Interviewer: What is the target?

Designer: A DUF1652 domain-containing protein from a Pseudomonadota bacterium, possibly just one domain of it. The site spans a helix, the loops after it and nearby strands.

Interviewer: The target sequence is: MSQDAHVVRKEMGYTHKEFIRLLPRAVDGADMAVTGNRFEVADGERSLCIELGEEGERRIASFRLPMTPVSLTFTGYDKAGIEAVLDRFWRTYQKGGG

The starting nanobody is: QVQLVESGGGLVQAGGSLRLSCAASGSVFDFFGMGWYRQAPGKQREVVATSFGTLGTKYADSVKGRFTISRDNDKNTVDLQMNNLKPEDTADYYCRALSVDDSGGVGDYWGQGTQVTVSS

Backbone model:
């Protein structure tokens, strides 16, 4: 049987460079295997793959804001494990307060 | 175009100290991460210590309190001070550096390694 994967996708208001520079905090300093725009974190038999889509822009009134599609693929995680990782991830990329 | 050169390895008695140094040369000097990895005979490579600048520093549990990583941004170097060395610290030690350019391109660089042997 193949391993089941859970995919979370989100458009994030960051350039690739901004996203990547903060990524170490998002993964709590975990070792990362890097291939192009793909970052892999192994955790025993579990793995997390972070993939960046093409960097773009979003317009709000007269402002242009960066937008990057981000895919998180969890392999071997249960629901609680996914929620724990996502909690750290979104706290890391939260711009300002509320 | 980026070269990492490790130095400072050698033979030391248990309980002793060594300082490893890694100097980066080439056209890229703005690394968002630099660190030390090691590989003991018959084992997989493991992370020892990493520095992500203001985002913090991380150590393997086996070296906390004994090893200290430090960076010199002016010289583009990363050092590993290893105190109270134990035979299980015997390994090849490798420097790694990560860069990201304005287009989001990631550079992932490794040194050739320096041997540390801790005799009992």
């Amino acid at each position: 049987m193949s391993q089941d994967a859970h995919v979370v996708r989100k458009e994030m208001g960051y350039t690739h460079k901004e996203f990547i520079r903060l990524l170490p905090r998002a993964v709590d300093g975990a070792d990362m295997a890097v291939t192009g725009n793909r970052f892999e974190v192994a955790d025993g038999e579990r793995s997390l793959c972070i993939e960046l889509g093409e960097e773009g822009e979003r317009r709000i009134a007269s402002f242009r804001l960066p937008m990057t599609p981000v895919s998180l693929t969890f392999t071997g995680y249960d629901k609680a494990g996914i929620e724990a990782v996502l909690d750290r991830f979104w706290r890391t990329y939260q711009k300002g307060g509320g | 175009q980026v070269q990492l050169v490790e130095s400072g390895g050698g033979l030391v008695q248990a309980g002793g100290s060594l300082r490893l140094s890694c100097a980066a040369s080439g056209s890229v000097f703005d690394f968002f991460g630099m660190g030390w990895y090691r590989q003991a005979p018959g084992k997989q490579r493991e992370v020892v210590a990493t520095s992500f600048g203001t985002l913090g520093t991380k150590y393997a549990d086996s070296v906390k309190g004994r090893f200290t990583i430090s960076r010199d941004n002016d010289k583009n170097t990363v050092d590993l001070q290893m105190n109270n060395l134990k035979p299980e610290d015997t390994a090849d030690y490798y420097c790694r550096a990560l860069s990201v350019d304005d287009s989001g391109g990631v550079g992932d660089y490794w040194g050739q390694g320096t041997q540390v042997t801790v005799s009992s």

How should I read the results?

Designer: Every structure and effect comes from comparing computer predictions, with nothing measured. Numbering runs sequentially along each chain, not by an antibody scheme. Each design is compared with the parent, the best so far.

Interviewer: Take F32W/R96V. Binder F32 in CDR1 rests on target I20, R21 and P24, while R96 in CDR3 forms a salt bridge with target D31 and hydrogen-bonds to the M32 backbone. True or false: predicted binding changes very little.

Designer: False; it deteriorates sharply, and no reliable pose emerges. Valine cannot make those polar contacts, but either substitution could be responsible.

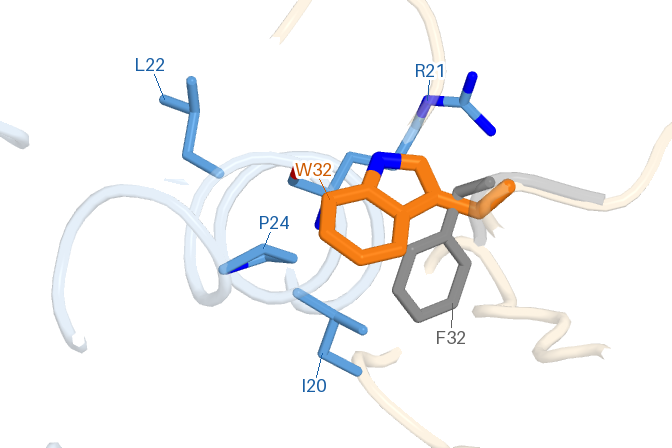
F32W overlaid on the parent's pose near target I20, R21 and P24, with the old side chain gray, the new one orange and target residues blue. Only one of the repeated predictions is pictured each time, with dashes for its possible hydrogen bonds; the description keeps to bonds found in a majority of the models.

Interviewer: Is predicted binding enhanced by R96F alone, replacing that partner of target D31 and M32?

Designer: No, greatly diminished, with no dependable pose. A ring probably cannot stand in for a positive charge beside the aspartate.

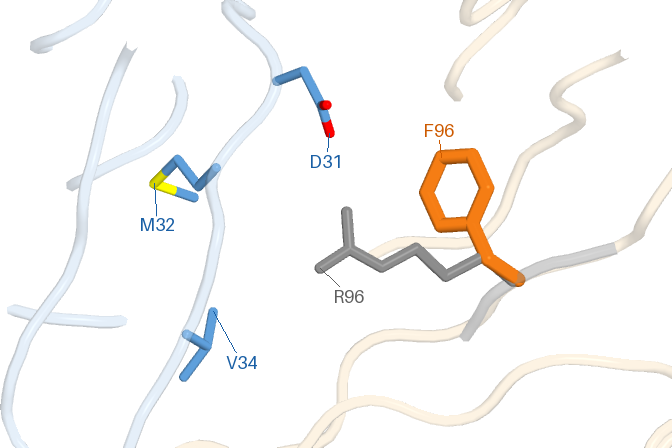
R96F overlaid on the parent's pose near target D31, M32 and V34.

Interviewer: Binder D30 in CDR1 grazes target R21, and G104 in CDR3 grazes H16, K17, I20 and N37. Is modelled binding worse or better with D30W/G104F?

Designer: Much worse; the nanobody has no clear placement. Either large ring might crowd the interface, or the loop may need glycine's flexibility.

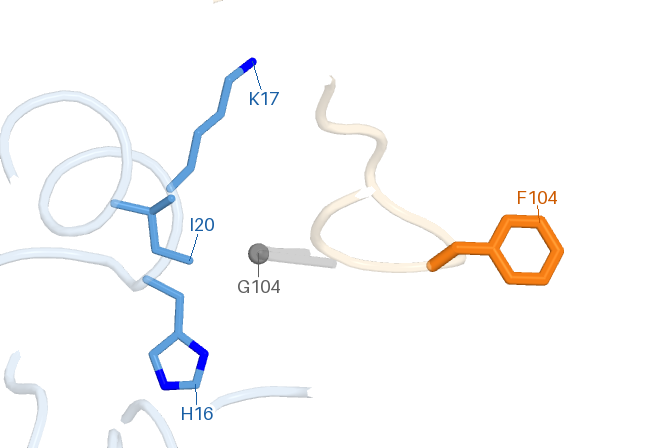
G104F overlaid on the parent's pose near target H16, K17 and I20.

Interviewer: Binder T54 in CDR2 only brushes target R25. True or false: T54I leaves predicted binding much as it is.

Designer: True. Isoleucine also just brushes R25, so the extra hydrophobic surface seems to find nothing to cover. The starting design remains the parent.

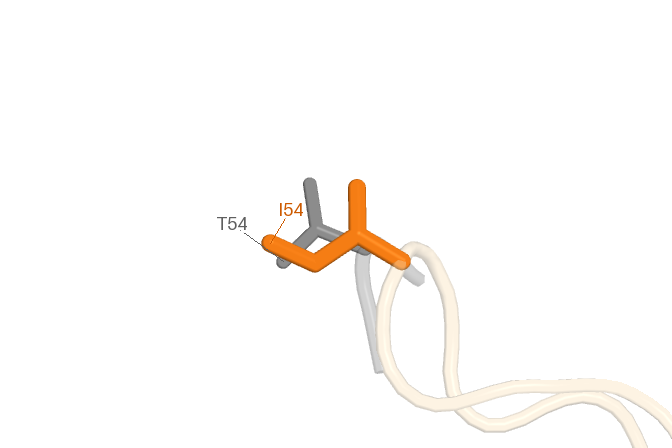
T54I, with no target residue near enough to draw.

Interviewer: Binder V100 in CDR3 sits against target K17, I20 and R21. Does V100F enhance predicted binding?

Designer: No, it falls steeply, and the pose is uncertain. Valine probably fits a space on the helix too tight for phenylalanine.

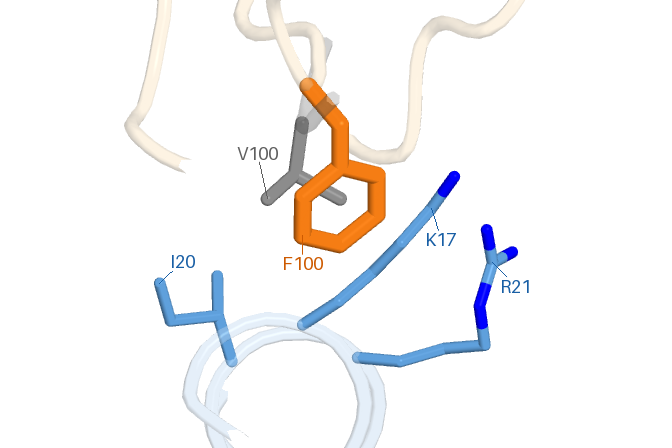
V100F beside target K17, I20 and R21.

Interviewer: R96K keeps the charge at the binder position that holds target D31 and the M32 backbone. Is predicted binding worse or better?

Designer: Far worse, without a trustworthy pose. Charge alone appears insufficient; arginine's reach and its flat group of hydrogen-bond donors may matter.

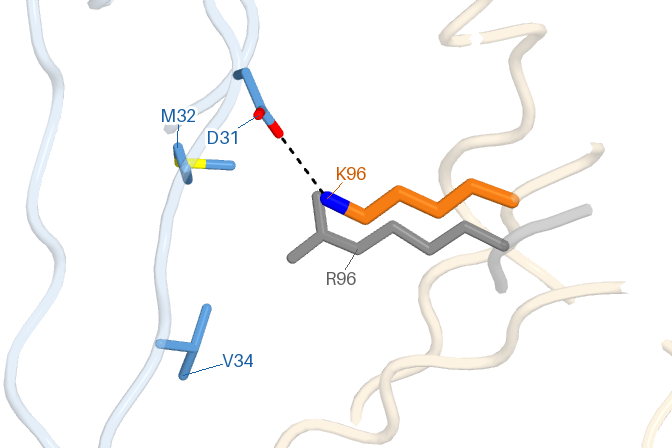
R96K beside target D31, M32 and V34.

Interviewer: Binder K58 in CDR2 makes a salt bridge and a backbone hydrogen bond with target D28, and lies against G29. True or false: K58R hardly changes predicted binding.

Designer: False; it improves, and this design becomes the parent. Arginine keeps the backbone bond and G29 contact and adds target A30, though the salt bridge is absent here. Its broader tip may cover this loop better.

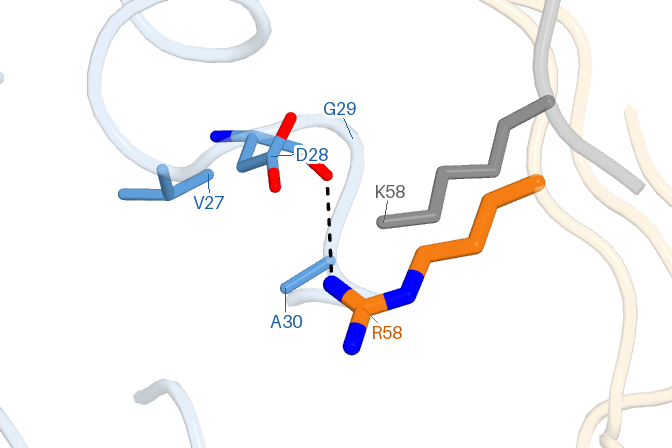
K58R beside target V27, D28, G29 and A30.

Interviewer: In CDR2, binder F52 now covers target P24, G29 and M32, and R58 meets D28, G29 and A30. Is predicted binding enhanced by F52K/R58Y?

Designer: No, severely diminished, with no settled pose. Losing a ring on nonpolar surface or a positive charge near target D28 could each be costly.

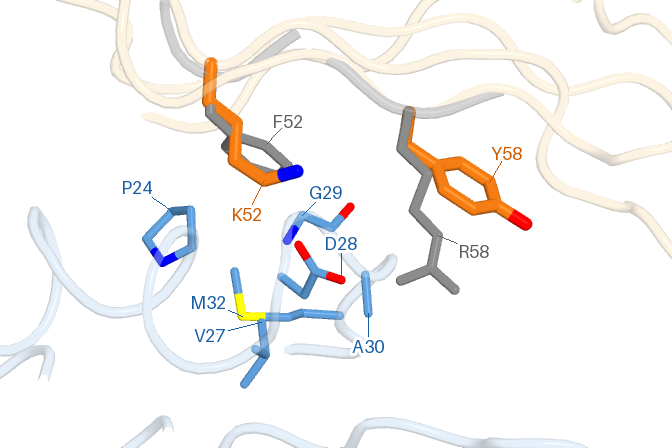
F52K/R58Y overlaid on the parent's pose near target P24, D28, G29 and M32.

Interviewer: Binder T54 lightly touches target R25, as D108 in CDR3 does V34. Is modelled binding worse or better with T54G/D108H?

Designer: Much worse, and the placement is unreliable. Such faint contacts don't explain it; a change in either loop's shape is possible.

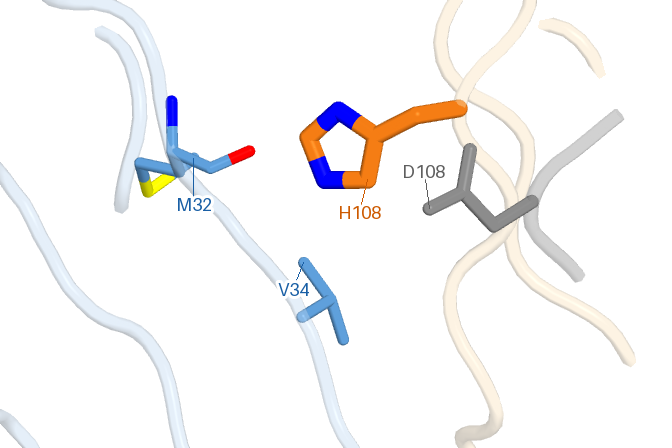
D108H beside target M32 and V34.

Interviewer: Binder V28 in CDR1 has no lasting target contact, and S103 in CDR3 skims target H16. True or false: V28T/S103D makes little predicted difference.

Designer: True, and the parent stays. Threonine is still out of contact and aspartate still skims H16, so both probably lie at the margins.

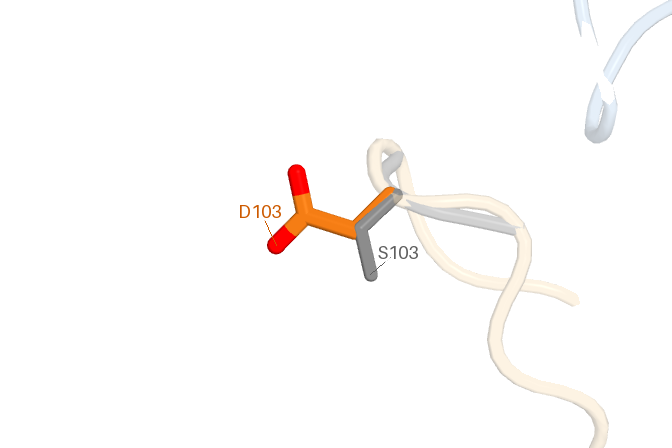
S103D, with no target residue in drawing range.

Interviewer: V28I/T54D changes the same noncontacting binder V28, plus T54 at the edge of target R25. Is predicted binding enhanced?

Designer: Yes, enhanced, and both substitutions carry forward. The contacts are essentially unchanged and don't explain it. Aspartate may be attracted to the helix's arginines, but the isoleucine could contribute too.

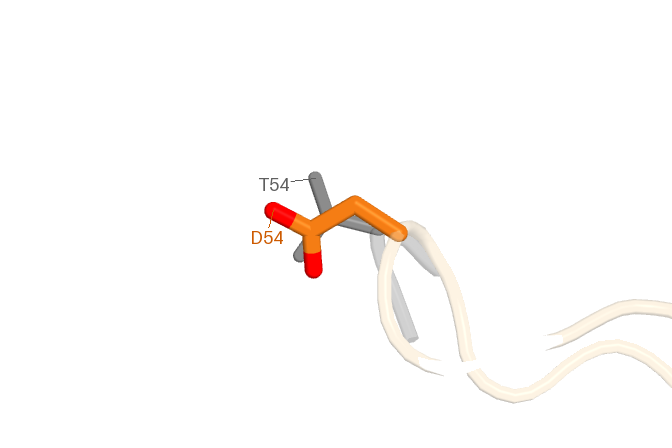
T54D, with no target residue close enough to show.

Interviewer: Neither binder G33 in CDR1 nor G53 in CDR2 steadily touches the target. Is predicted binding worse or better with G33M/G53S?

Designer: Better, giving a new parent. M33 makes no steady contact, S53 grazes target R21, and binder D54 gains a salt bridge to R21. Binder T50 loses a hydrogen bond to the target's G29 backbone, while F52 and R58 lose their packing on target M32 and A30, respectively. Replacing the glycines may reposition CDR2, though neither substitution can be credited alone.

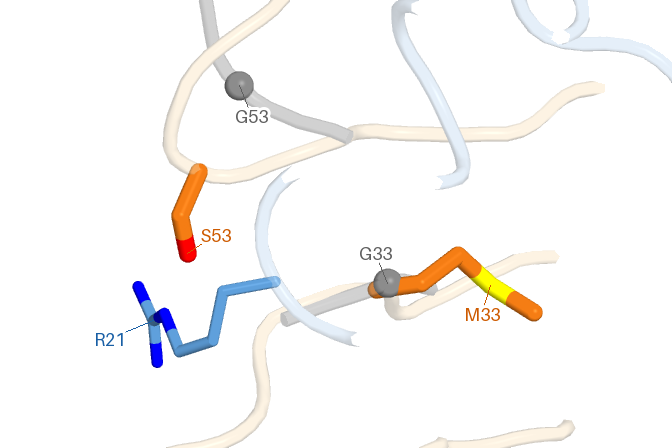
G33M/G53S with target R21.

Interviewer: Binder L55 in CDR2 lies on target P24 and R25, and D101 in CDR3 brushes K17. True or false: L55Y/D101N changes predicted binding very little.

Designer: False; it deteriorates. Yet tyrosine extends its packing to target D28 and G29 and hydrogen-bonds to D28's side chain and backbone, while binder R58 gains contact with G29. Asparagine still brushes K17. Losing negative charge near that lysine, or burying a polar hydroxyl, might outweigh the gains.

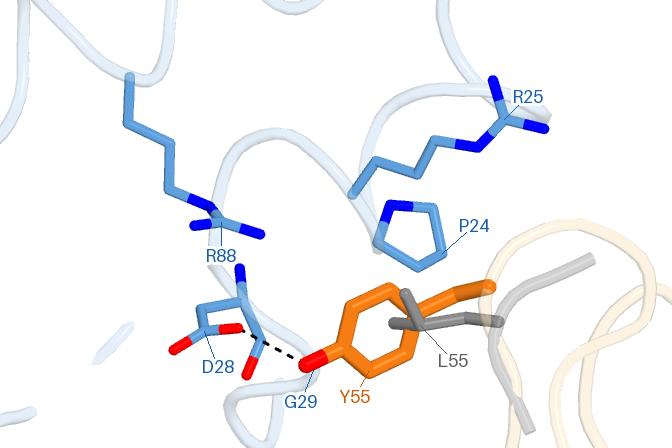
L55Y beside target P24, R25, D28 and G29.

Interviewer: Binder D108 makes only glancing contact with target V34. Is predicted binding enhanced by D108I?

Designer: No, diminished, although isoleucine now packs against V34. The contacts don't account for that; the aspartate may help shape CDR3.

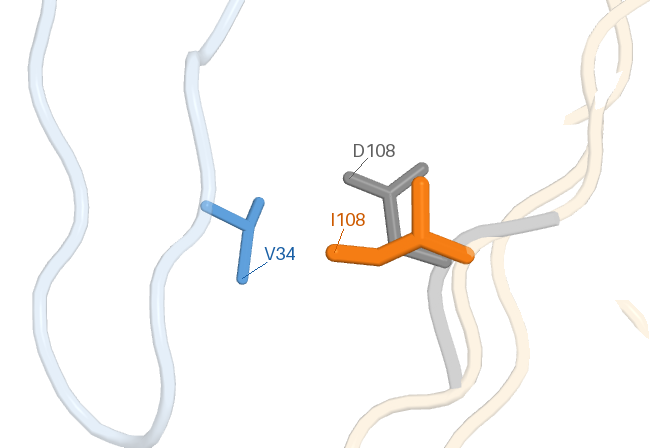
D108I beside target V34.

Interviewer: In this parent, binder R96 still holds target D31 and the M32 backbone. Is predicted binding worse or better with R96K here?

Designer: Far worse. Lysine makes both the salt bridge and the backbone bond, but the binder's framework V47 loses contact with D31. Arginine's exact geometry probably helps seat that aspartate against the framework.

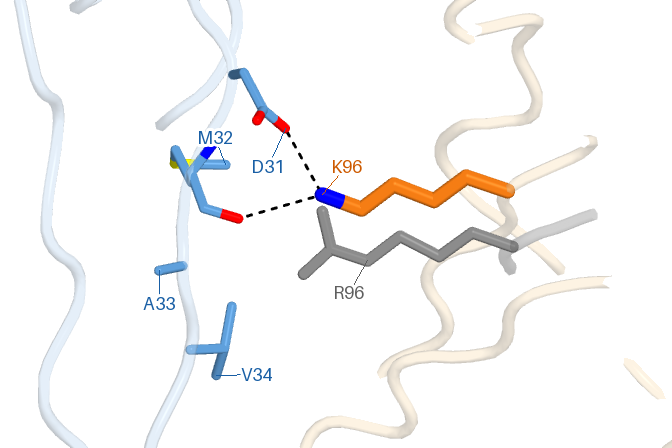
R96K beside target D31, M32, A33 and V34.

Interviewer: Binder F32 now rests on target I20 and P24, and L98 in CDR3 skims V34. True or false: F32W/L98M barely alters predicted binding.

Designer: False; it deteriorates. Tryptophan adds target R21 and M32, and methionine packs on V34. The extra contacts may come with strain, from either side chain.

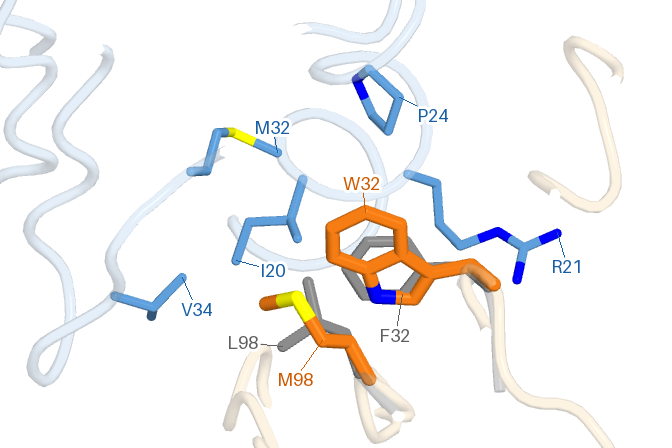
F32W/L98M beside target I20, R21, P24, M32 and V34.

Interviewer: Binder D54 pairs with target R21 and has a backbone hydrogen bond to R25; R96 holds target D31 and M32. Does D54Y/R96L enhance predicted binding?

Designer: No, it drops sharply, with no credible pose. Two salt bridges are removed, and the other R96 substitutions suggest that losing the arginine could be enough.

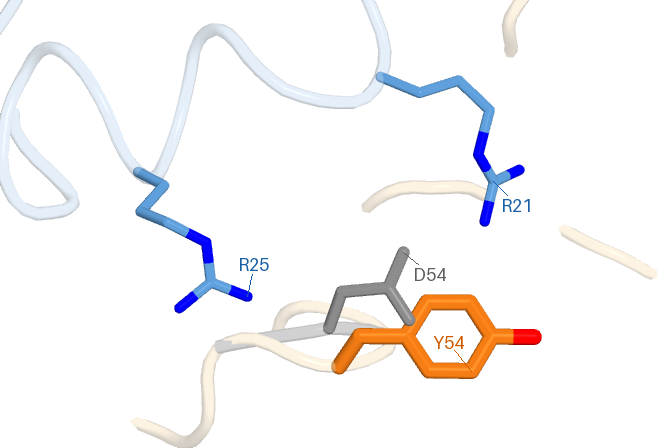
D54Y overlaid on the parent's pose near target R21 and R25.

Interviewer: Binder D30 now forms a salt bridge with target R21, and D102 in CDR3 forms one with K17. Is modelled binding worse or better with D30H/D102Y?

Designer: Much worse, and the pose is again uncertain. Both acids face the positively charged helix, so losing that complement is a likely cause, though their shares are unknown.

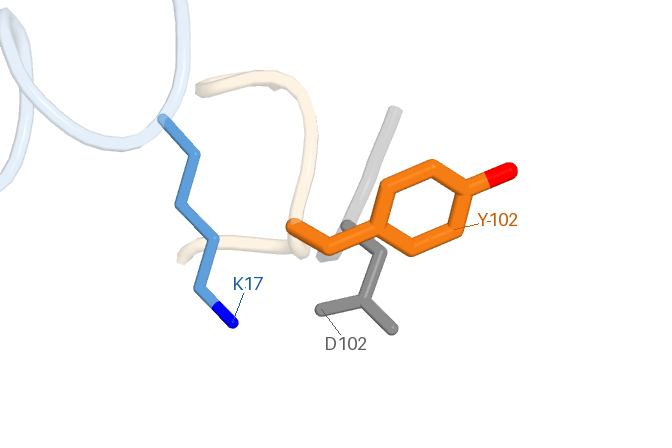
D102Y overlaid on the parent's pose near target K17.

Interviewer: Which design is best overall?

Designer: The one carrying V28I/G33M/G53S/T54D/K58R. It has a confidently modelled interface and is predicted to bind far better than the start. Its sequence is: QVQLVESGGGLVQAGGSLRLSCAASGSIFDFFMMGWYRQAPGKQREVVATSFSDLGTRYADSVKGRFTISRDNDKNTVDLQMNNLKPEDTADYYCRALSVDDSGGVGDYWGQGTQVTVSS

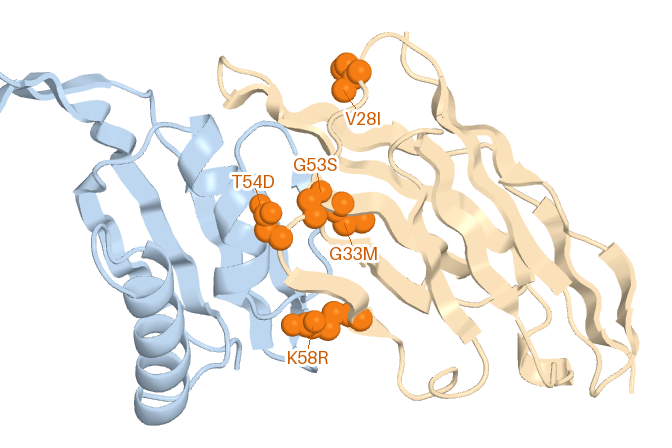
The final complex, with the target pale blue, the binder pale orange and side chains that differ from the start as orange spheres.

Interviewer: What does this target want from a binder?

Designer: The predictions favor matched charges around closely fitting hydrophobic residues. Binder position 96 favors arginine specifically, holding target D31 and the M32 backbone, with framework Y37 and V47 also meeting D31. Arginine is preferred to lysine at binder 58, where it forms a salt bridge with target D28 in the final model. The basic helix suits acids: binder D30 and D54 for target R21, and D102 for K17.

For packing, the favored design keeps binder F32 on target I20 and P24, F52 on P24 and G29, and L55 on P24 and R25. Compact valines complete it, binder V100 on the helix and V106 on target I20, V34 and F39.

The predictions argue against replacing binder R96, even with lysine, putting a ring at 100, or trading D108 for a hydrophobe. Paired substitutions also suggest keeping the acids that face the helix and avoiding extra bulk at the interface, since more contacts repeatedly come with weaker predicted binding.